# Binding ribosomal protein L15, mutation by mutation

An arginine, long, flexible and positively charged, sits on a helix near the C-terminal end of our target, 50S ribosomal protein L15 from an Acidobacteriota bacterium. The surrounding surface of helix, strands and loops mixes charged, polar and hydrophobic side chains. Its partner here is a helical minibinder of 68 residues.

Target sequence: MPLHRRLPKRGFNNKFRIEYTEVNLDQLDKLSASEIGLKELVDSGLIHSEAERVKVLARGRLSTAKTIQAQAFSQSAVRKIEESGGKAIIVGKE

Starting binder: SNYMIRRTIRTLKAIKERVKAEAAIYNERLKDPNLPEYEREADMKIGDILLDIVFYLNIAIEKLQALQ

Backbone model:
Amino acid sequence: MPLHRRLPKRGFNNKFRIEYTEVNLDQLDKLSASEIGLKELVDSGLIHSEAERVKVLARGRLSTAKTIQAQAFSQSAVRKIEESGGKAIIVGKE
Amino acid sequence: SNYMIRRTIRTLKAIKERVKAEAAIYNERLKDPNLPEYEREADMKIGDILLDIVFYLNIAIEKLQALQ
Repeated sequence: MPLHRRLPKRGFNNKFRIEYTEVNLDQLDKLSASEIGLKELVDSGLIHSEAERVKVLARGRLSTAKTIQAQAFSQSAVRKIEESGGKAIIVGKE
Repeated sequence: SNYMIRRTIRTLKAIKERVKAEAAIYNERLKDPNLPEYEREADMKIGDILLDIVFYLNIAIEKLQALQ
């Protein structure tokens, strides 16, 4: 039996893949808050729900020191956050 | 079986803390302005992988906790 008849041809639903909602530093820089967690991200409209898994990426820069909580960070994002005097805090559910 | 799940969670949490500490080492290396470019590129790739591992460990822990 040809393999393509047993597998979806397009739109393979990979429900086992874990997806991030990506947020960049230039977006975070627009927020006045110095303490940014999932609640602040929802309140600002950068994410829709505190149930989302957020990865912080390094586009742009932070002009002020911010403490940022997210599920994932790129290494470049961590570096830029710390260089601005802030802190990257990796959070999960416990 | 529930006892085994709790032991696995404890082990994953311990591994997570070691991976976080290792990622912090690479983060500190990247702050050196004199780091050669080939080392900087390698350190960024390794650091990104380590931080992604922390994320997936958190997901695994979350899923195991949901079984209890």

Every structure and binding outcome below is computed, and none is measured. Mutations are always in the binder. Each design is made from and compared with the baseline, the best design so far. The first baseline is the starting binder, which has no reliably predicted position on the target and so no contacts we can trust.

## Design 1: V54E

V54E replaces a small hydrophobic side chain on the binder's second helix with an acid. If we can only afford mutations that improve predicted binding, does it qualify?

Result: It doesn't; predicted binding goes down. The binder's position stays uncertain, so contacts cannot explain the loss.

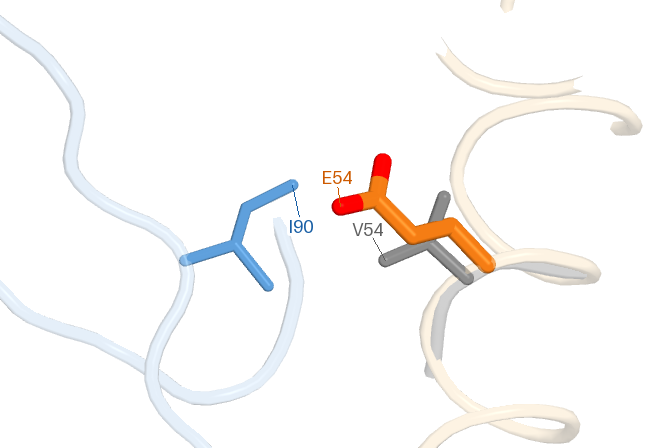
V54E near target I90, with the old side chain in gray, the new one in orange and target residues in blue. Here and below, any dashes link polar atoms that lie close in one sampled model; some don't hold up in repeat predictions, and the text doesn't count them.

## Design 2: A23V

A23V swaps an alanine on the first helix for a bulkier, branched residue. What is the effect on predicted affinity?

Result: Predicted affinity decreases, and no dependable complex emerges. Valine generally suits a helix less well than alanine, though nothing here shows that to be the cause.

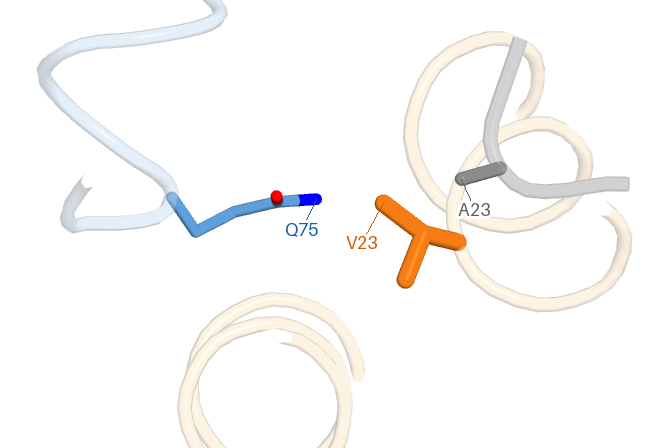
A23V near target Q75.

## Design 3: A23K, N27H, E62D

A23K and N27H put a positive charge and a ring on the first helix, while E62D shortens an acid on the second. Do they reduce predicted binding?

Result: Yes, they reduce it. With the binder still unplaced, we cannot assign the loss to any one mutation.

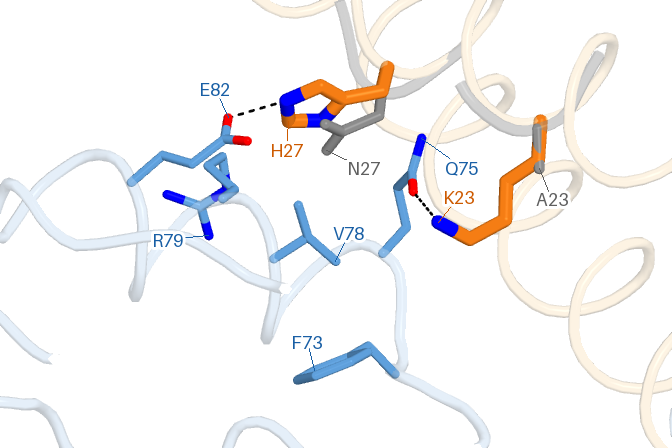
N27H and A23K near target F73, Q75, V78, R79 and E82, with the old binder overlaid on the new pose.

## Design 4: A23L, F55M, Y56R

A23L enlarges the first-helix alanine. F55M and Y56R trade neighboring aromatic rings on the second helix for flexible chains, one of them charged. Does this set earn a place in our budget?

Result: It doesn't; predicted binding falls. The arrangement of the two proteins remains too doubtful to suggest why.

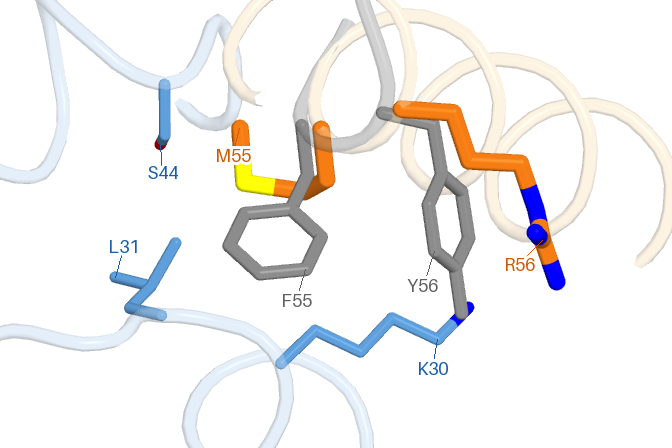
F55M and Y56R near target K30, L31 and S44, with the old binder overlaid on the new pose.

## Design 5: E62Y

E62Y exchanges an acid late in the second helix for an aromatic ring. How does predicted affinity respond?

Result: Predicted affinity decreases. Neither residue has a trustworthy partner on the target, leaving the drop unexplained.

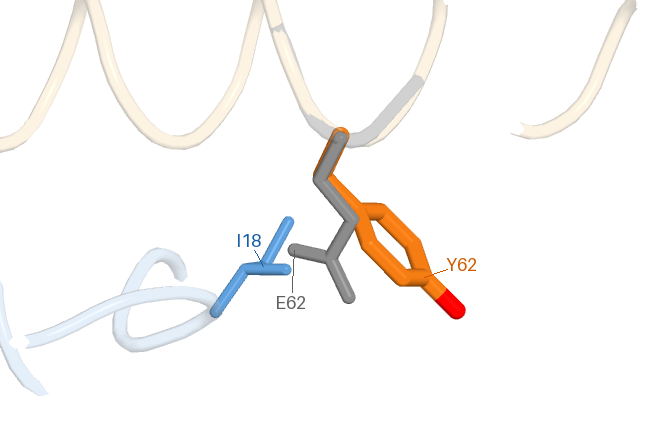
E62Y near target I18, with the old binder overlaid on the new pose.

## Design 6: G47H

G47H adds an imidazole ring where the second helix has no side chain. Does it weaken predicted binding?

Result: Yes, it weakens it. Replacing glycine often steadies a helix, but here it brings no well-defined interface.

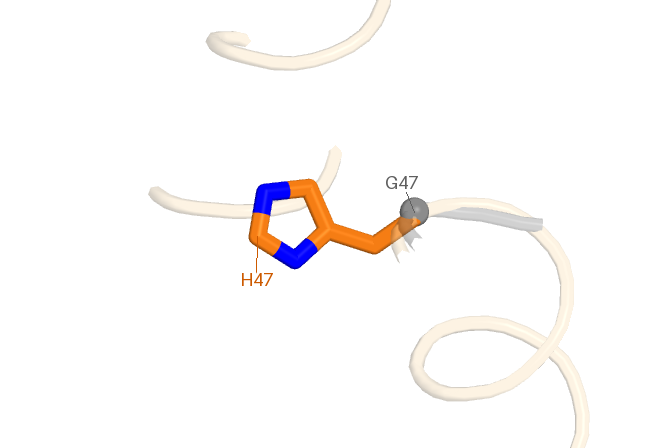
G47H, with the old binder overlaid on the new pose and no target residue close enough to draw.

## Design 7: L51N

L51N turns a hydrophobic residue in the middle of the second helix into a polar amide. Is it worth paying for?

Result: It isn't; predicted binding goes down. Asparagine offers less hydrophobic surface and favors helices less, but without a settled complex either reason is a guess.

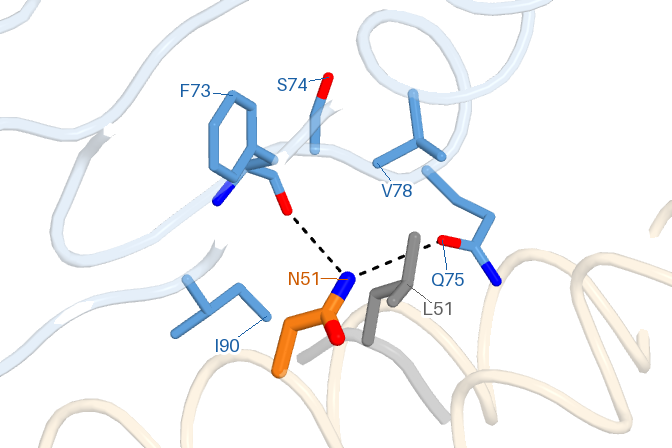
L51N near target F73, S74, Q75, V78 and I90.

## Design 8: N58M, I59V, E62Y

On the second helix, N58M replaces an amide with a hydrophobic chain, I59V trims a methyl group and E62Y replaces an acid with a ring. What happens to predicted affinity?

Result: Predicted affinity decreases, and the binder's placement is unresolved. E62Y also loses alone, so its companions evidently fail to rescue it; their own effects are unknown.

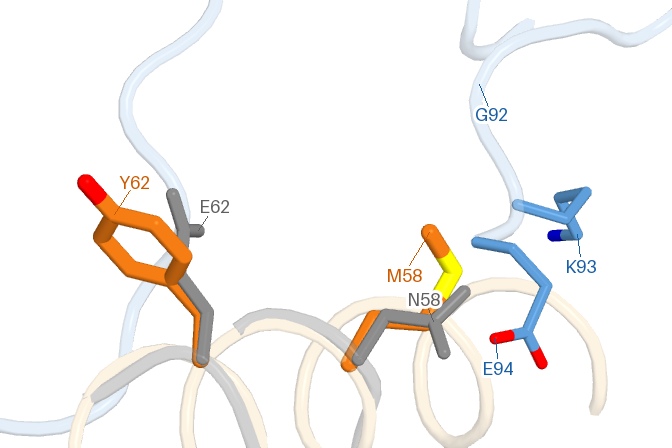
N58M and E62Y near target G92, K93 and E94, with the old binder overlaid on the new pose.

## Design 9: M44D

M44D replaces a hydrophobic methionine early in the second helix with a short acid. The methionine has no reliable contacts. Does the mutation reduce predicted binding?

Result: No, it greatly increases it, and this design becomes the baseline. The binder now takes a definite position, with D44 forming a hydrogen bond to target S76 and a salt bridge with target R79.

These two target residues lie about a turn apart on one helix, presenting a hydroxyl and a positive charge together. A carboxylate can satisfy both, which methionine cannot. That match probably anchors the binder in one orientation.

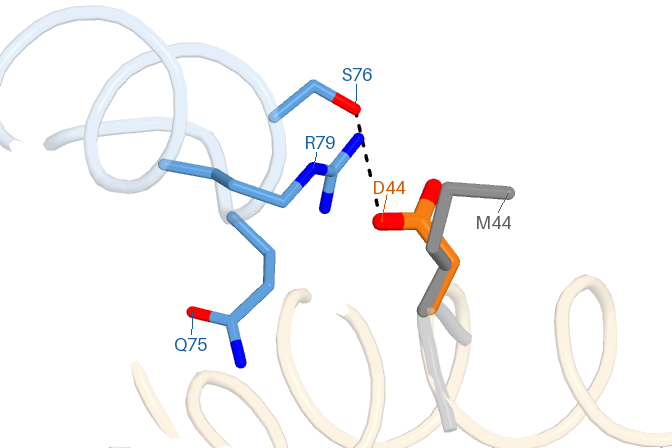
M44D near target Q75, S76 and R79.

## Design 10: L30F

Binder L30, on the first helix, rests against target R79. L30F makes it larger and aromatic. Does that qualify for our budget?

Result: It qualifies; predicted binding goes up sharply, and the baseline now carries M44D and L30F. F30 also lies against R79, and a flat ring may suit arginine's long chain and planar charged group better than leucine does.

Nearby contacts shift too. Binder N27 gives up its hydrogen bond to target E82, forms one to R79, and settles against target Q75 and R79. Binder K31 loses its salt bridge with E82, while binder E28 no longer sits near that like-charged residue. The gain may come from this whole rearrangement as much as from the ring.

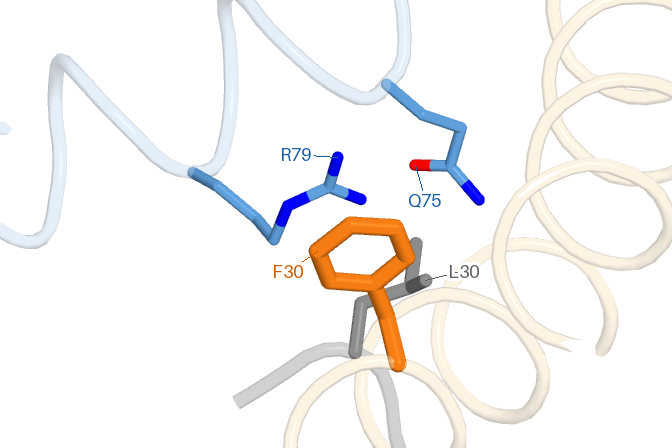
L30F near target Q75 and R79.

## Design 11: L51M, I59F, Q65E

On the binder's second helix, L51 leans on target Q75, I59 sits against target I18 and R53, and Q65 just grazes target E94. What do L51M, I59F and Q65E together do to predicted affinity?

Result: Predicted affinity decreases sharply, and the defined binding position is lost. Phenylalanine may crowd position 59, methionine may fit Q75 less well, or the new acid may repel E94. This design cannot separate those possibilities.

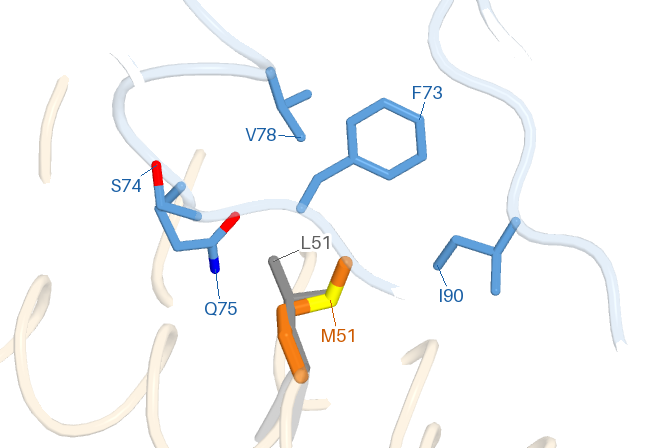
L51M near target F73, S74, Q75, V78 and I90.

## Design 12: D32N

D32, in the loop between the binder's helices, has no lasting contact with the target. D32N removes its charge and keeps its size. Does this reduce predicted binding?

Result: Yes, it reduces it. N32 stays clear of the target too, so contacts offer no explanation. An indirect effect on loop shape or overall charge is possible.

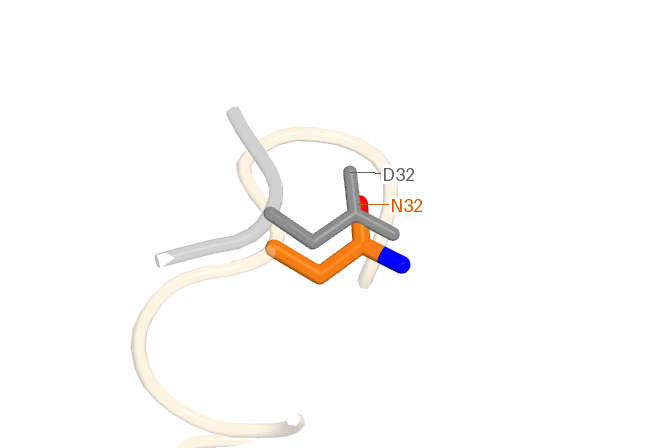
D32N, with no target residue close enough to draw.

## Design 13: I49V, D52Q, I59V

On the binder's second helix, I49 has no persistent target contact, D52 forms a salt bridge with target K55, and I59 meets target I18 and R53. I49V and I59V each remove a methyl group, and D52Q substitutes a longer, neutral amide. Should we spend on this set?

Result: We should; predicted binding goes up, and all three mutations join M44D and L30F in the baseline. V49 remains out of contact, Q52 hydrogen-bonds to K55, and V59 keeps isoleucine's partners.

K55 apparently accepts a neutral partner, and the smaller valine still reaches I18 and R53. No single mutation can take the credit.

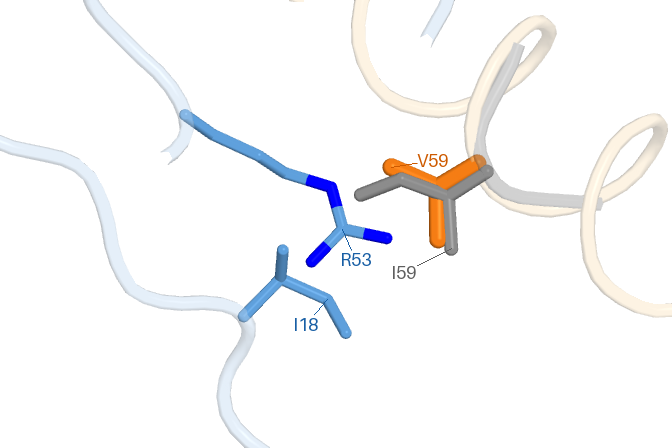
I59V near target I18 and R53.

## Design 14: L51S, N58P, E62I

Binder L51 lies against target Q75 and N58 against target G92. Binder E62 forms a salt bridge with target R53 and rests on target K93. How do L51S, N58P and E62I affect predicted affinity?

Result: Predicted affinity drops steeply, and the binder no longer docks convincingly. Each mutation is a plausible cause. Serine removes most of leucine's packing surface, proline disrupts a helix's backbone hydrogen bonding, and isoleucine cannot pair with a positive charge.

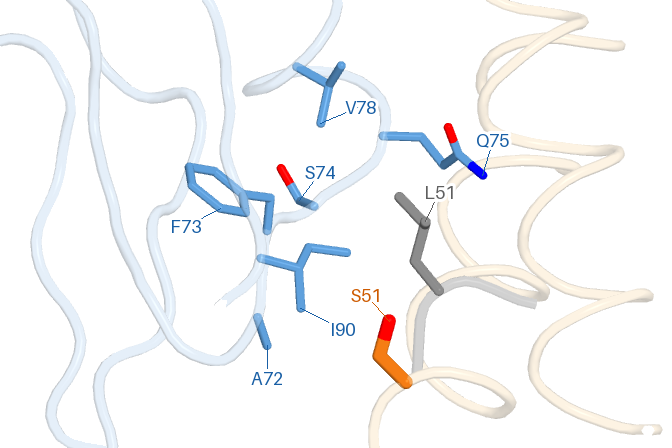
L51S near target A72, F73, S74, Q75, V78 and I90.

## Design 15: N27Q, F30M, K63A

Binder N27 nestles against target Q75 and R79 and hydrogen-bonds to the arginine, which F30 also touches. Binder K63 only brushes target I18. N27Q lengthens the amide, F30M removes the ring and K63A cuts back the lysine. Do they reduce predicted binding?

Result: Yes, by a large margin, and the complex becomes uncertain. Disturbing the residues around R79 seems a likelier cause than losing K63's marginal contact, although the mutations are not tested separately.

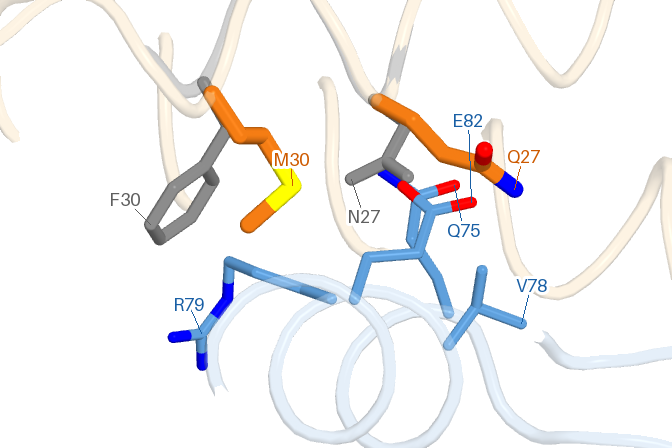
N27Q and F30M near target Q75, V78, R79 and E82.

## Design 16: N27H

N27H alone puts a ring in place of the first-helix amide that touches target Q75 and hydrogen-bonds to target R79. Does it make the budget?

Result: It doesn't; predicted binding falls sharply and the binder loses its clear placement. Here one mutation is responsible. Histidine can form hydrogen bonds, but it is bulkier and holds its polar atoms differently. Since the glutamine-containing design also fails, this spot probably needs asparagine's short reach and particular geometry.

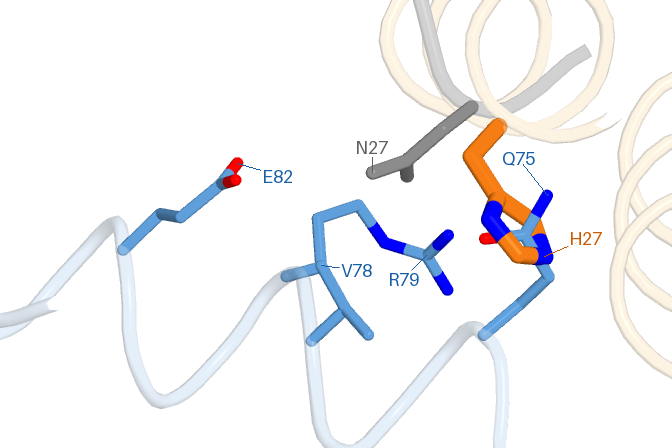
N27H near target Q75, V78, R79 and E82, with the variant overlaid on the baseline's pose.

## Design 17: F30M, G47I, F55I

Binder F30 lies along target R79, and G47 barely reaches target Q75. Binder F55 sits among target I18, Y20, R53, Q71 and A72. What is the effect of F30M, G47I and F55I on predicted affinity?

Result: Predicted affinity decreases greatly, leaving no dependable binding position. Isoleucine at 55 may underfill the space the ring occupies, isoleucine at 47 may crowd Q75, and methionine at 30 lacks a flat face for R79. Their shares of the loss are unknown.

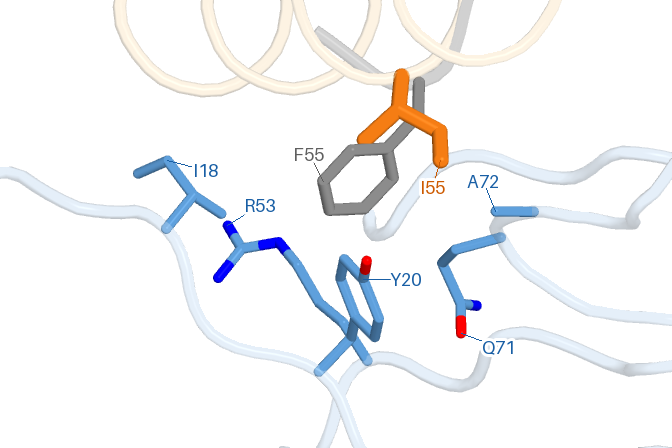
F55I near target I18, Y20, R53, Q71 and A72, with the variant overlaid on the baseline's pose.

## The best design

Design 13 is the best overall, carrying L30F, M44D, I49V, D52Q and I59V. It is predicted to bind far better than the starting binder, with a confidently modelled interface.

Final binder: SNYMIRRTIRTLKAIKERVKAEAAIYNERFKDPNLPEYEREADDKIGDVLLQIVFYLNVAIEKLQALQ

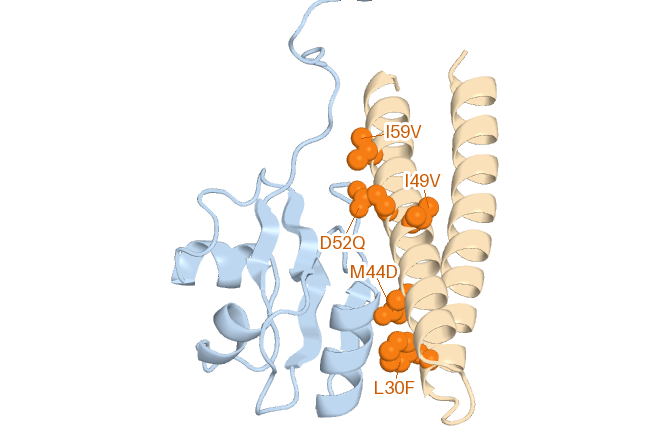
The whole final complex, with the target in pale blue, the binder in pale orange and the side chains that differ from the start as orange spheres.

## What this target wants from a binder

Above all, the predictions favor a close fit around target Q75, S76 and R79. They call for a short acid at binder position 44 to pair with S76 and R79, an aromatic ring at 30 against R79, and asparagine at 27 to hydrogen-bond to that arginine. Single mutations support each choice. Target Q75 is further held by binder L51 and by hydrogen bonds involving the backbone of binder A23 and the side chain of binder D48.

Along the second helix, the modelled interface favors hydrophobic side chains: F55 among target I18, Y20, R53, Q71 and A72, V54 against target I90, and Y56 and V59 against target I18. Polar residues complete it, with Q52 hydrogen-bonded to target K55, N58 beside target G92, and E62 paired with target R53 and resting on K93. The evidence here is weaker, coming from modelled contacts, combined mutations and designs with uncertain placement.

The predictions argue against histidine at 27 and against neutralizing D32, even though it lies outside the interface. More tentatively, they disfavor removing the rings at 30 and 55, replacing L51 or E62, adding bulk at 23, 47 or 59, and putting proline into the second helix.